# Antibody Fv designs against a HalOD1 output domain-containing protein

Target, a HalOD1 output domain-containing protein from Halobacteria: MSETASDAVRTDYHGTRPSEAVVLAVADARDTDPLDLEPLNNVIDPDALDRLFQSAGEESTVGELSFTMEGCEVVVHGDGDIVVTPPVTADEGGGPVAVRED

Starting Fv, numbered sequentially along each chain: VH: QVQLQESGAEVMKPGASVKISCKATGYTITDDNIEWVKQRPGHGLEWIGEIVPGLDIEYYNEKFKGKATFTADTSSNTAYMQLSSLTSEDSAVYYCARWNDVDDYWGQGTTLTVSS VL: DIELTQSPATLSVTPGDSVSLSCRASQSVGNNLHWYQQKSHESPRLLIKYASTLQSGIPSRFSGSGSGTDFTLSINSVETEDFGMYFCQQTGGVDYTFGGGTKLEIK

The two are predicted to dock like this:
Amino acid sequence: MSETASDAVRTDYHGTRPSEAVVLAVADARDTDPLDLEPLNNVIDPDALDRLFQSAGEESTVGELSFTMEGCEVVVHGDGDIVVTPPVTADEGGGPVAVRED
Amino acid sequence: QVQLQESGAEVMKPGASVKISCKATGYTITDDNIEWVKQRPGHGLEWIGEIVPGLDIEYYNEKFKGKATFTADTSSNTAYMQLSSLTSEDSAVYYCARWNDVDDYWGQGTTLTVSS
Amino acid sequence: DIELTQSPATLSVTPGDSVSLSCRASQSVGNNLHWYQQKSHESPRLLIKYASTLQSGIPSRFSGSGSGTDFTLSINSVETEDFGMYFCQQTGGVDYTFGGGTKLEIK
């Protein structure tokens, strides 16, 4: 009957740094100005994030990195995708909800 | 008509800290990045890092982590670089610059002399 | 860090000569290689962006070529205002780096 639509913000980091794309995606997921977020530098080293996913001499990898920022789950994929899932809100639909691990 | 105006020359003692300013006119600093570059005679140009004022992100060259700290004041349209624990190796000309896909703009350079 | 090696260190020429300056990266930077000119007592100025794109306002006697690790800046018919330092810069790595520079001087 009901299908729960994802509220995740999906983007990619082609043409920009992964770290910049993350901040923009988190701001979008929180519907706020990037300058109202906690600084990315307080959450993760932007240089380290970018070094991990930029392809300078790097072989192809299927790795991913996840962390929390502003209560959002941020997943950065080695294939160039970034997925930001905002904090879970109370379910208005009342349908079955998969149990999440803490 | 974009201009970057840096603060004036500085003479400092070892161990001190200094803060160099870079005031932008002709654009709003949250619209683009500010780069910081060091130049010593005979050593060419070294990228210190970059601040993204619109996103509040700072990138530091590994060689300058712990040495340089970037901030920006959007109300004064000014970027800053602080250099800590100064040594004679920090004596150089320091530039701020704005690079984008269309244009490059550079400050006039700030000469820092660290003498014992 | 991605190291950029520029050669030659100094290039002595007569106005009217055509020259090529080399920049070699220690690992691929794709087309993220830029060329700057710096004259005595001046700030750097962008000449070529993304390996081969001529910056607006730069004379057409300047051109850039290459990709990956080997890059060349060419100046056809050097003019007196062209003497000075030339630096390559890469923005393909996390830490941006500059080459050591090539001094273009009058013979």

All structures are computed, and each effect comes from comparing predicted interfaces, not from measurement.

## Design 1: heavy-chain D56M

The complex with the heavy-chain D56M variant is predicted to be tighter than with the starting Fv, our initial reference. In CDR-H2, Asp56 lies against target Pro39, whereas Met56 reaches target Leu35. Heavy-chain Ile57 loses contact with target Leu40. An uncharged side chain probably suits this nonpolar patch better than a carboxylate. This design becomes the reference.

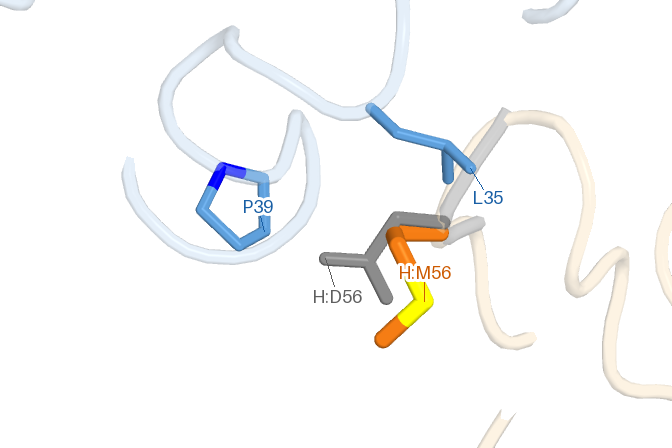
Heavy-chain D56M near target Leu35 and Pro39, with the old side chain gray, the new one orange and target residues blue. Throughout, dashed lines are the polar contacts of just the one model drawn; some don't hold up in repeat predictions, and the text doesn't count them.

## Design 2: heavy-chain G54P

The binder with heavy-chain G54P is expected to bind less avidly than the reference. Glycine and proline alike only graze target Pro34 and Leu35, so contacts do not explain the drop. Proline may restrict a backbone shape that CDR-H2 needs. Gly54 stays.

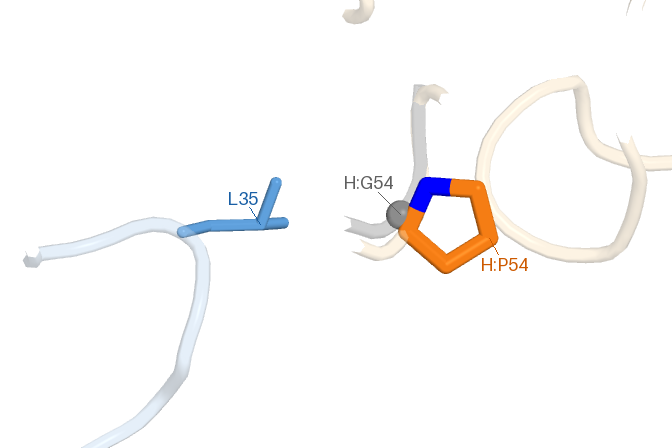
Heavy-chain G54P beside target Leu35.

## Design 3: heavy-chain L55M + Y59K

Applied to this binder, heavy-chain L55M + Y59K is predicted to be highly detrimental to binding. In the reference, Leu55 nestles against target Glu20, Val23, Leu24 and Pro34. Tyr59 covers target Arg17, Ser19, Pro46 and Asp47 and hydrogen-bonds to Ser19. The variant cannot be placed reliably on the target. Disturbing two well-fitted CDR-H2 side chains probably costs too much, but their shares cannot be separated. Neither mutation is kept.

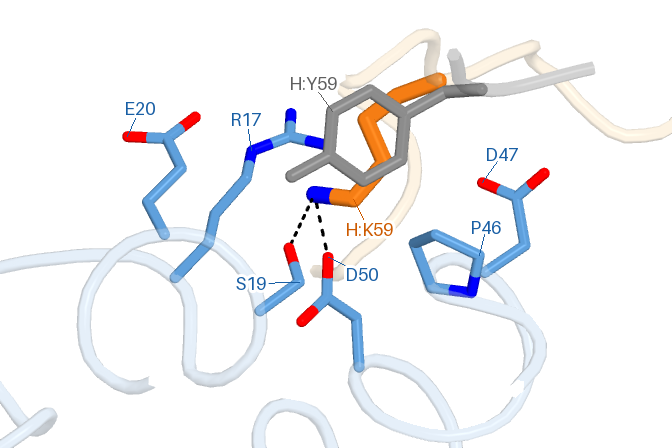
Heavy-chain Y59K with target Arg17, Ser19, Glu20, Pro46, Asp47 and Asp50.

## Design 4: light-chain G93F + Y96F

The light-chain G93F + Y96F variant forms a complex predicted to be about as tight as the reference's. In CDR-L3, Gly93 brushes target Ala56, and Phe93 merely brushes target Gln54. Phe96 lacks the hydroxyl of Tyr96 and loses its hydrogen bond to target Arg17. That bond seems to matter little, unless the two effects cancel. The reference is unchanged.

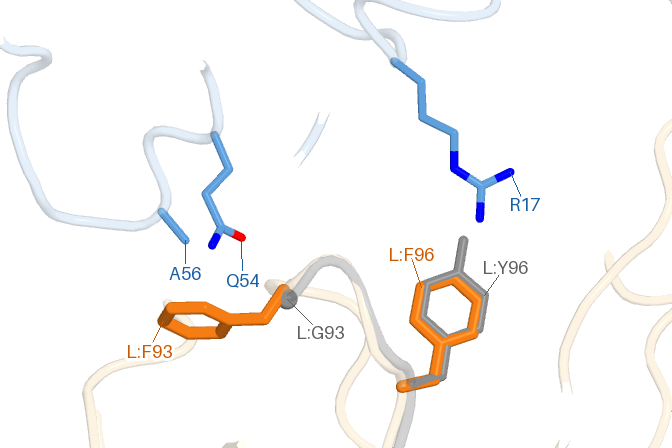
Light-chain G93F + Y96F with target Arg17, Gln54 and Ala56.

## Design 5: heavy-chain G54F + I57W

With heavy-chain G54F + I57W, the binder is expected to bind far less avidly than the reference. Gly54 sits at the edge of target Pro34 and Leu35, while Ile57 fits against target Glu20, Val23 and Pro46. No trustworthy binding mode emerges for the variant. Either large ring could crowd CDR-H2 against the target's helices, and the pair is dropped.

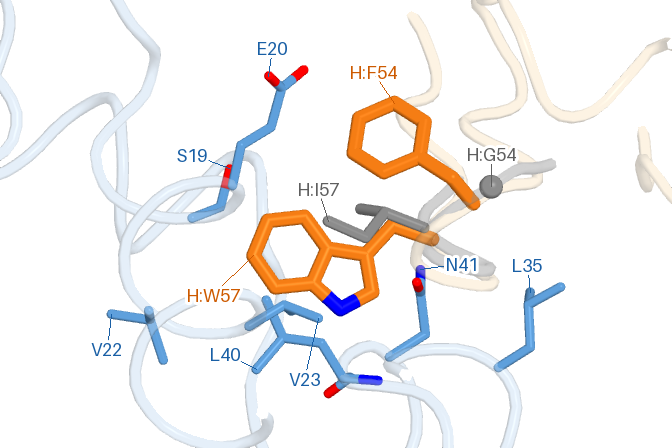
Heavy-chain G54F + I57W overlaid on the reference pose, with target Ser19, Glu20, Val22, Val23, Leu35, Leu40 and Asn41.

## Design 6: light-chain D95H

Light-chain D95H is predicted to benefit binding. Asp95, in CDR-L3, forms a salt bridge with target Arg51 but also sits near the like charge of target Asp47. His95 gives up the bridge and hydrogen-bonds to Asp47, while light-chain Val94 loses its contact with that aspartate. Turning repulsion into a hydrogen bond apparently outweighs these losses. This design is the new reference.

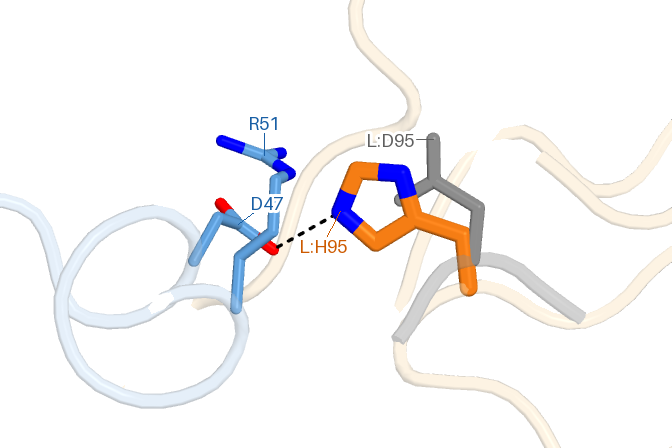
Light-chain D95H with target Asp47 and Arg51.

## Design 7: heavy-chain Y59Q

The complex with the heavy-chain Y59Q variant is predicted to be much weaker than with the reference. Gln59 still touches target Pro46 and Asp47 and adds a hydrogen bond to target Asp50, but it loses tyrosine's contacts with target Arg17 and Ser19. Heavy-chain Ile57 picks up Ser19. A slim polar side chain seems unable to replace the ring's broad surface, and Tyr59 stays.

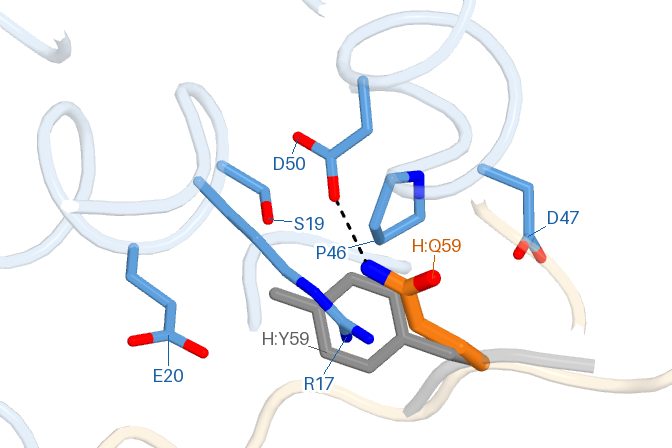
Heavy-chain Y59Q among target Arg17, Ser19, Glu20, Pro46, Asp47 and Asp50.

## Design 8: heavy-chain M56I + Y59I

The binder with heavy-chain M56I + Y59I is expected to bind much less avidly than the reference. Ile56 keeps target Leu35 and adds Pro39, but Ile59 retains only target Pro46. Heavy-chain Tyr60 loses its backbone hydrogen bond to target Asp47, and heavy-chain Glu62 comes near that like charge. Heavy-chain Glu58 also loses packing against target Asn41. The missing ring is the likelier cause, although this pair does not isolate it. Both mutations are discarded.

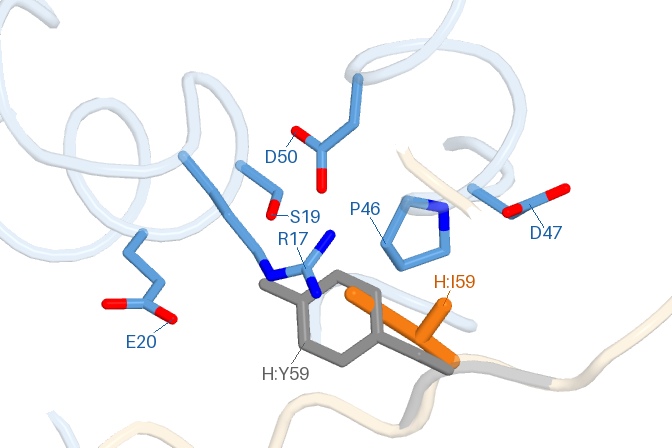
Heavy-chain Y59I with target Arg17, Ser19, Glu20, Pro46, Asp47 and Asp50.

## Design 9: heavy-chain T30V

Applied to the reference, heavy-chain T30V is predicted to be roughly neutral for binding. Threonine and valine are similar in shape, and each only skims target Leu35 from CDR-H1. Heavy-chain Glu58 loses packing against target Asn41, with no evident cost. Position 30 seems too peripheral for this swap to matter, and Thr30 remains.

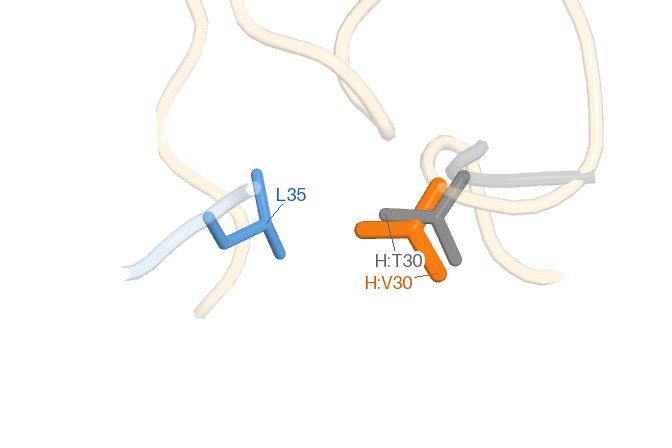
Heavy-chain T30V near target Leu35.

## Design 10: heavy-chain E58M + light-chain Y96V

The variant with heavy-chain E58M + light-chain Y96V is predicted to form a tighter complex than the reference. Met58 preserves both the packing and the backbone hydrogen bond that Glu58 makes with target Asn41. Tyr96 by now only grazes target Arg17, and Val96 makes no lasting contact. Heavy-chain Met56 extends to target Pro39. That added packing, or shedding a negative charge near an acidic target, may explain the gain, but neither mutation can be credited alone. Both enter the reference.

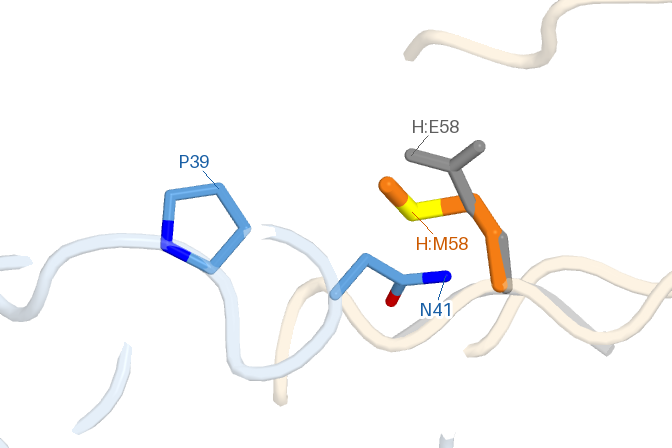
Heavy-chain E58M with target Pro39 and Asn41.

## Design 11: heavy-chain M56Y

The binder with heavy-chain M56Y is expected to bind about as avidly as the reference. Met56 spans target Leu35 and Pro39, while Tyr56 rests on Pro39 alone. The Leu35 contact thus appears replaceable, and what the two residues share is a sizeable, uncharged surface. Met56 is retained.

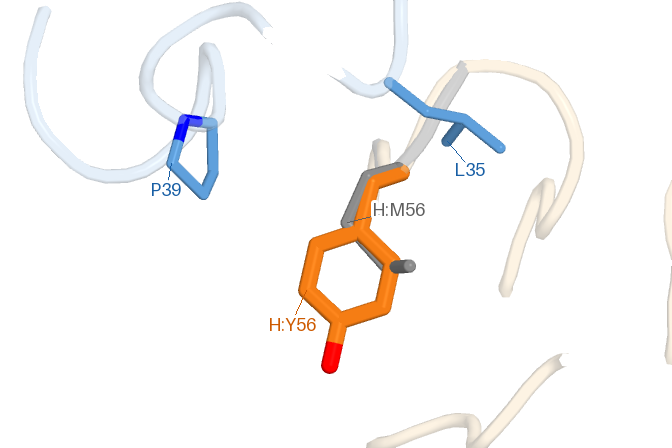
Heavy-chain M56Y with target Leu35 and Pro39.

## Design 12: heavy-chain Y59W

Heavy-chain Y59W is predicted to have little effect on binding. Like tyrosine, Trp59 covers target Arg17, Pro46 and Asp47. It trades target Ser19 for Glu20 and hydrogen-bonds to target Asp50. Heavy-chain Ile57 takes up Ser19, and heavy-chain Met56 leaves target Pro39. Gln59 also bonded to Asp50 yet fared badly, which suggests that the aromatic face matters more than the hydrogen-bond partner. The reference keeps Tyr59.

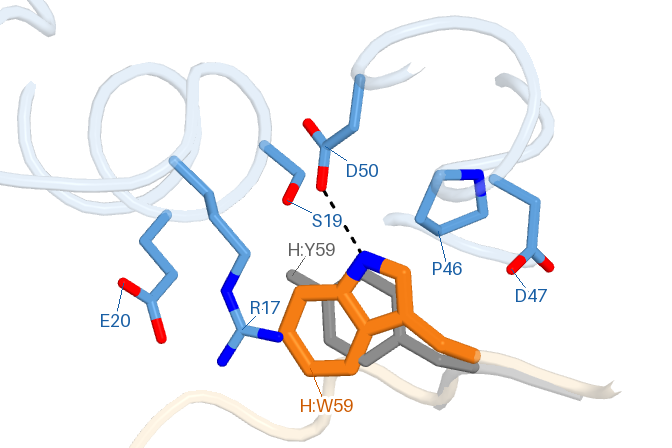
Heavy-chain Y59W among target Arg17, Ser19, Glu20, Pro46, Asp47 and Asp50.

## Design 13: heavy-chain M56G + M58P

The complex with the heavy-chain M56G + M58P variant is predicted to be far looser than with the reference. Gly56 has no side chain to cover target Leu35 and Pro39. Pro58, which lacks a backbone NH, loses the hydrogen bond to target Asn41 and only skirts Asn41 and Pro46. Either loss could be responsible, and proline may also distort CDR-H2. Both methionines stay.

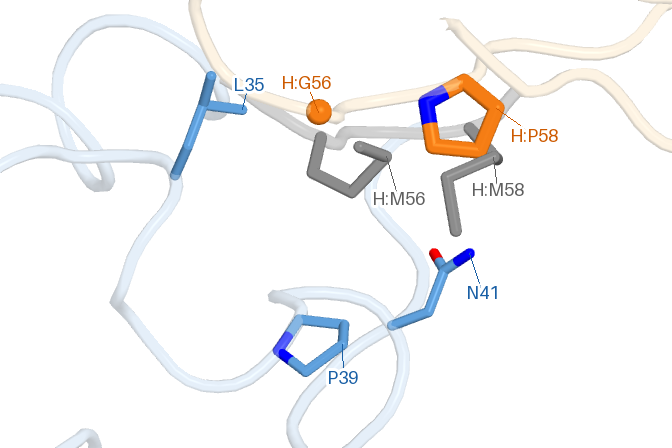
Heavy-chain M56G + M58P with target Leu35, Pro39 and Asn41.

## Design 14: heavy-chain V52N

With heavy-chain V52N, the binder is expected to match the reference in avidity. Val52, in CDR-H2, lightly touches target Arg17 and Glu20, whereas Asn52 hydrogen-bonds to Glu20. Light-chain Val94 gains a backbone hydrogen bond to Arg17, and heavy-chain Glu50 is no longer close to the like charge of Glu20. These changes look favorable but bring no net gain, perhaps because polar groups must shed water to pair. Val52 is kept.

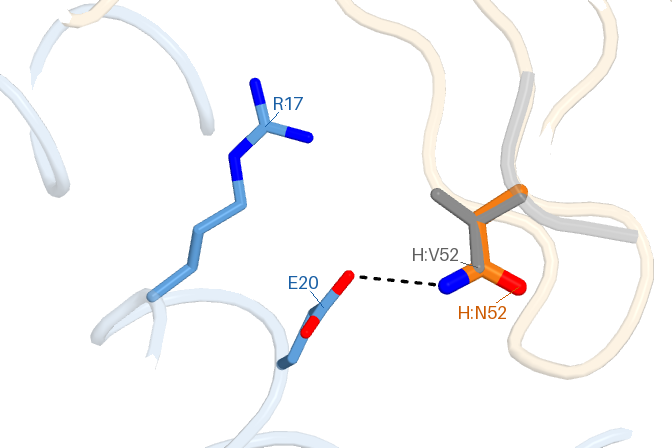
Heavy-chain V52N with target Arg17 and Glu20.

## Design 15: heavy-chain V52S

Applied to this binder, heavy-chain V52S is predicted to be about neutral for binding. Ser52 gives up valine's slight contact with target Arg17 and Glu20 and forms nothing persistent. Heavy-chain Glu50 again ends up farther from Glu20. With valine, asparagine and serine all comparable, position 52 appears to contribute little. The reference stands.

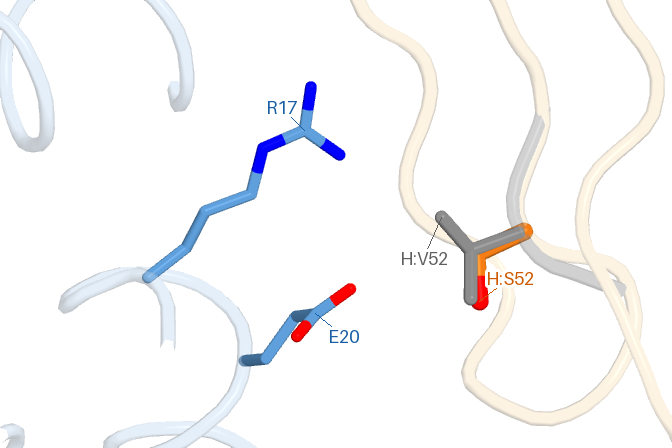
Heavy-chain V52S with target Arg17 and Glu20.

## Design 16: heavy-chain L55Y + I57E

The heavy-chain L55Y + I57E variant is predicted to form a much weaker complex than the reference. Leu55 and Ile57 both lie against target Glu20 and Val23, and without them the binder's placement is uncertain. Tyr55 may be too bulky, and Glu57 would bring a negative charge beside Glu20 and onto nonpolar surface. Their effects cannot be separated, and neither is carried forward.

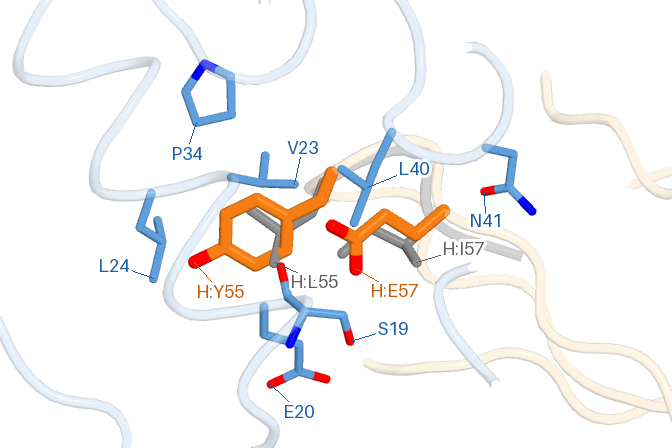
Heavy-chain L55Y + I57E overlaid on the reference pose, with target Ser19, Glu20, Val23, Leu24, Pro34, Leu40 and Asn41.

## Design 17: heavy-chain Y59D

The binder with heavy-chain Y59D is expected to bind far less avidly than the reference. Asp59 forms a salt bridge with target Arg17, but it loses the ring's packing and sits near the like charges of target Asp47 and Asp50. Heavy-chain Met56 also leaves target Pro39. As with glutamine, a new polar interaction seems a poor exchange for aromatic coverage. Tyr59 stays.

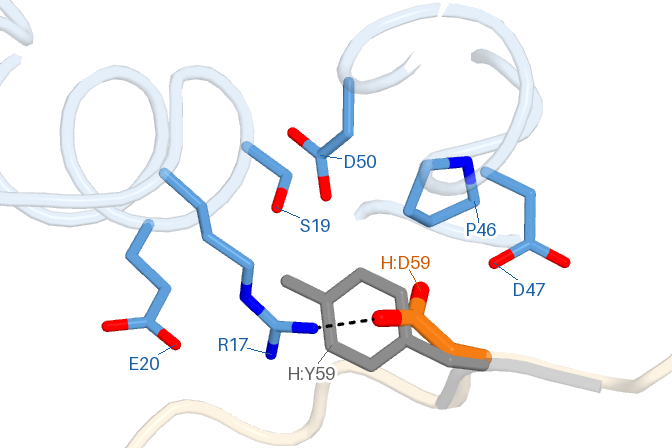
Heavy-chain Y59D among target Arg17, Ser19, Glu20, Pro46, Asp47 and Asp50.

## The best design and what the target wants

Design 10 is the best overall, combining heavy-chain D56M + E58M with light-chain D95H + Y96V. It is predicted to bind far better than the starting Fv, with a confidently modelled interface.

Final sequence: VH: QVQLQESGAEVMKPGASVKISCKATGYTITDDNIEWVKQRPGHGLEWIGEIVPGLMIMYYNEKFKGKATFTADTSSNTAYMQLSSLTSEDSAVYYCARWNDVDDYWGQGTTLTVSS VL: DIELTQSPATLSVTPGDSVSLSCRASQSVGNNLHWYQQKSHESPRLLIKYASTLQSGIPSRFSGSGSGTDFTLSINSVETEDFGMYFCQQTGGVHVTFGGGTKLEIK

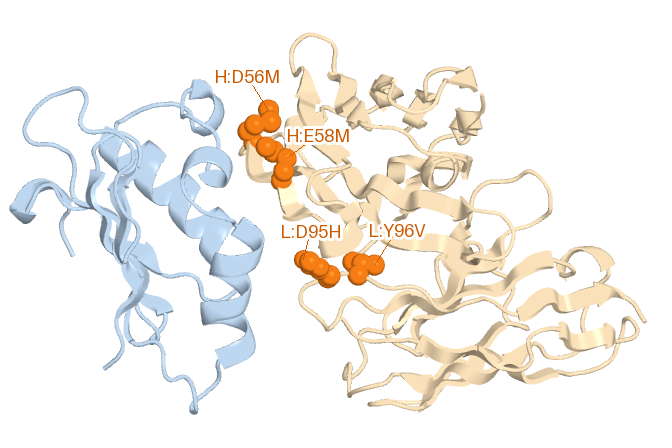
The final complex, with the target pale blue, the binder pale orange and side chains that differ from the start as orange spheres.

The predictions favor an interface carried by CDR-H2. Heavy-chain position 59 needs an aromatic ring, tyrosine or tryptophan, across target Arg17, Pro46 and Asp47. Heavy-chain Leu55 and Ile57 supply aliphatic surface around target Val23 and are best retained, although they were only mutated in pairs. Heavy-chain position 56 favors a sizeable uncharged residue near target Leu35 and Pro39, and position 58 a backbone that can hydrogen-bond to target Asn41.

Around this core, heavy-chain Glu50 pairs with target Arg17, heavy-chain Lys65 pairs with target Asp45 and Asp47, and the backbone of heavy-chain Tyr60 bonds to Asp47. At light-chain position 95, the predictions prefer a hydrogen-bond partner for Asp47 over an acid. Heavy-chain positions 30 and 52 tolerate the substitutions tried but offer no gain.

The predictions argue against carboxylates near target Asp47 and Asp50, proline at heavy-chain position 54, and nonaromatic residues at heavy-chain position 59. Less certainly, they also disfavor proline at heavy-chain position 58 and bulky rings or charges in place of heavy-chain Leu55 and Ile57.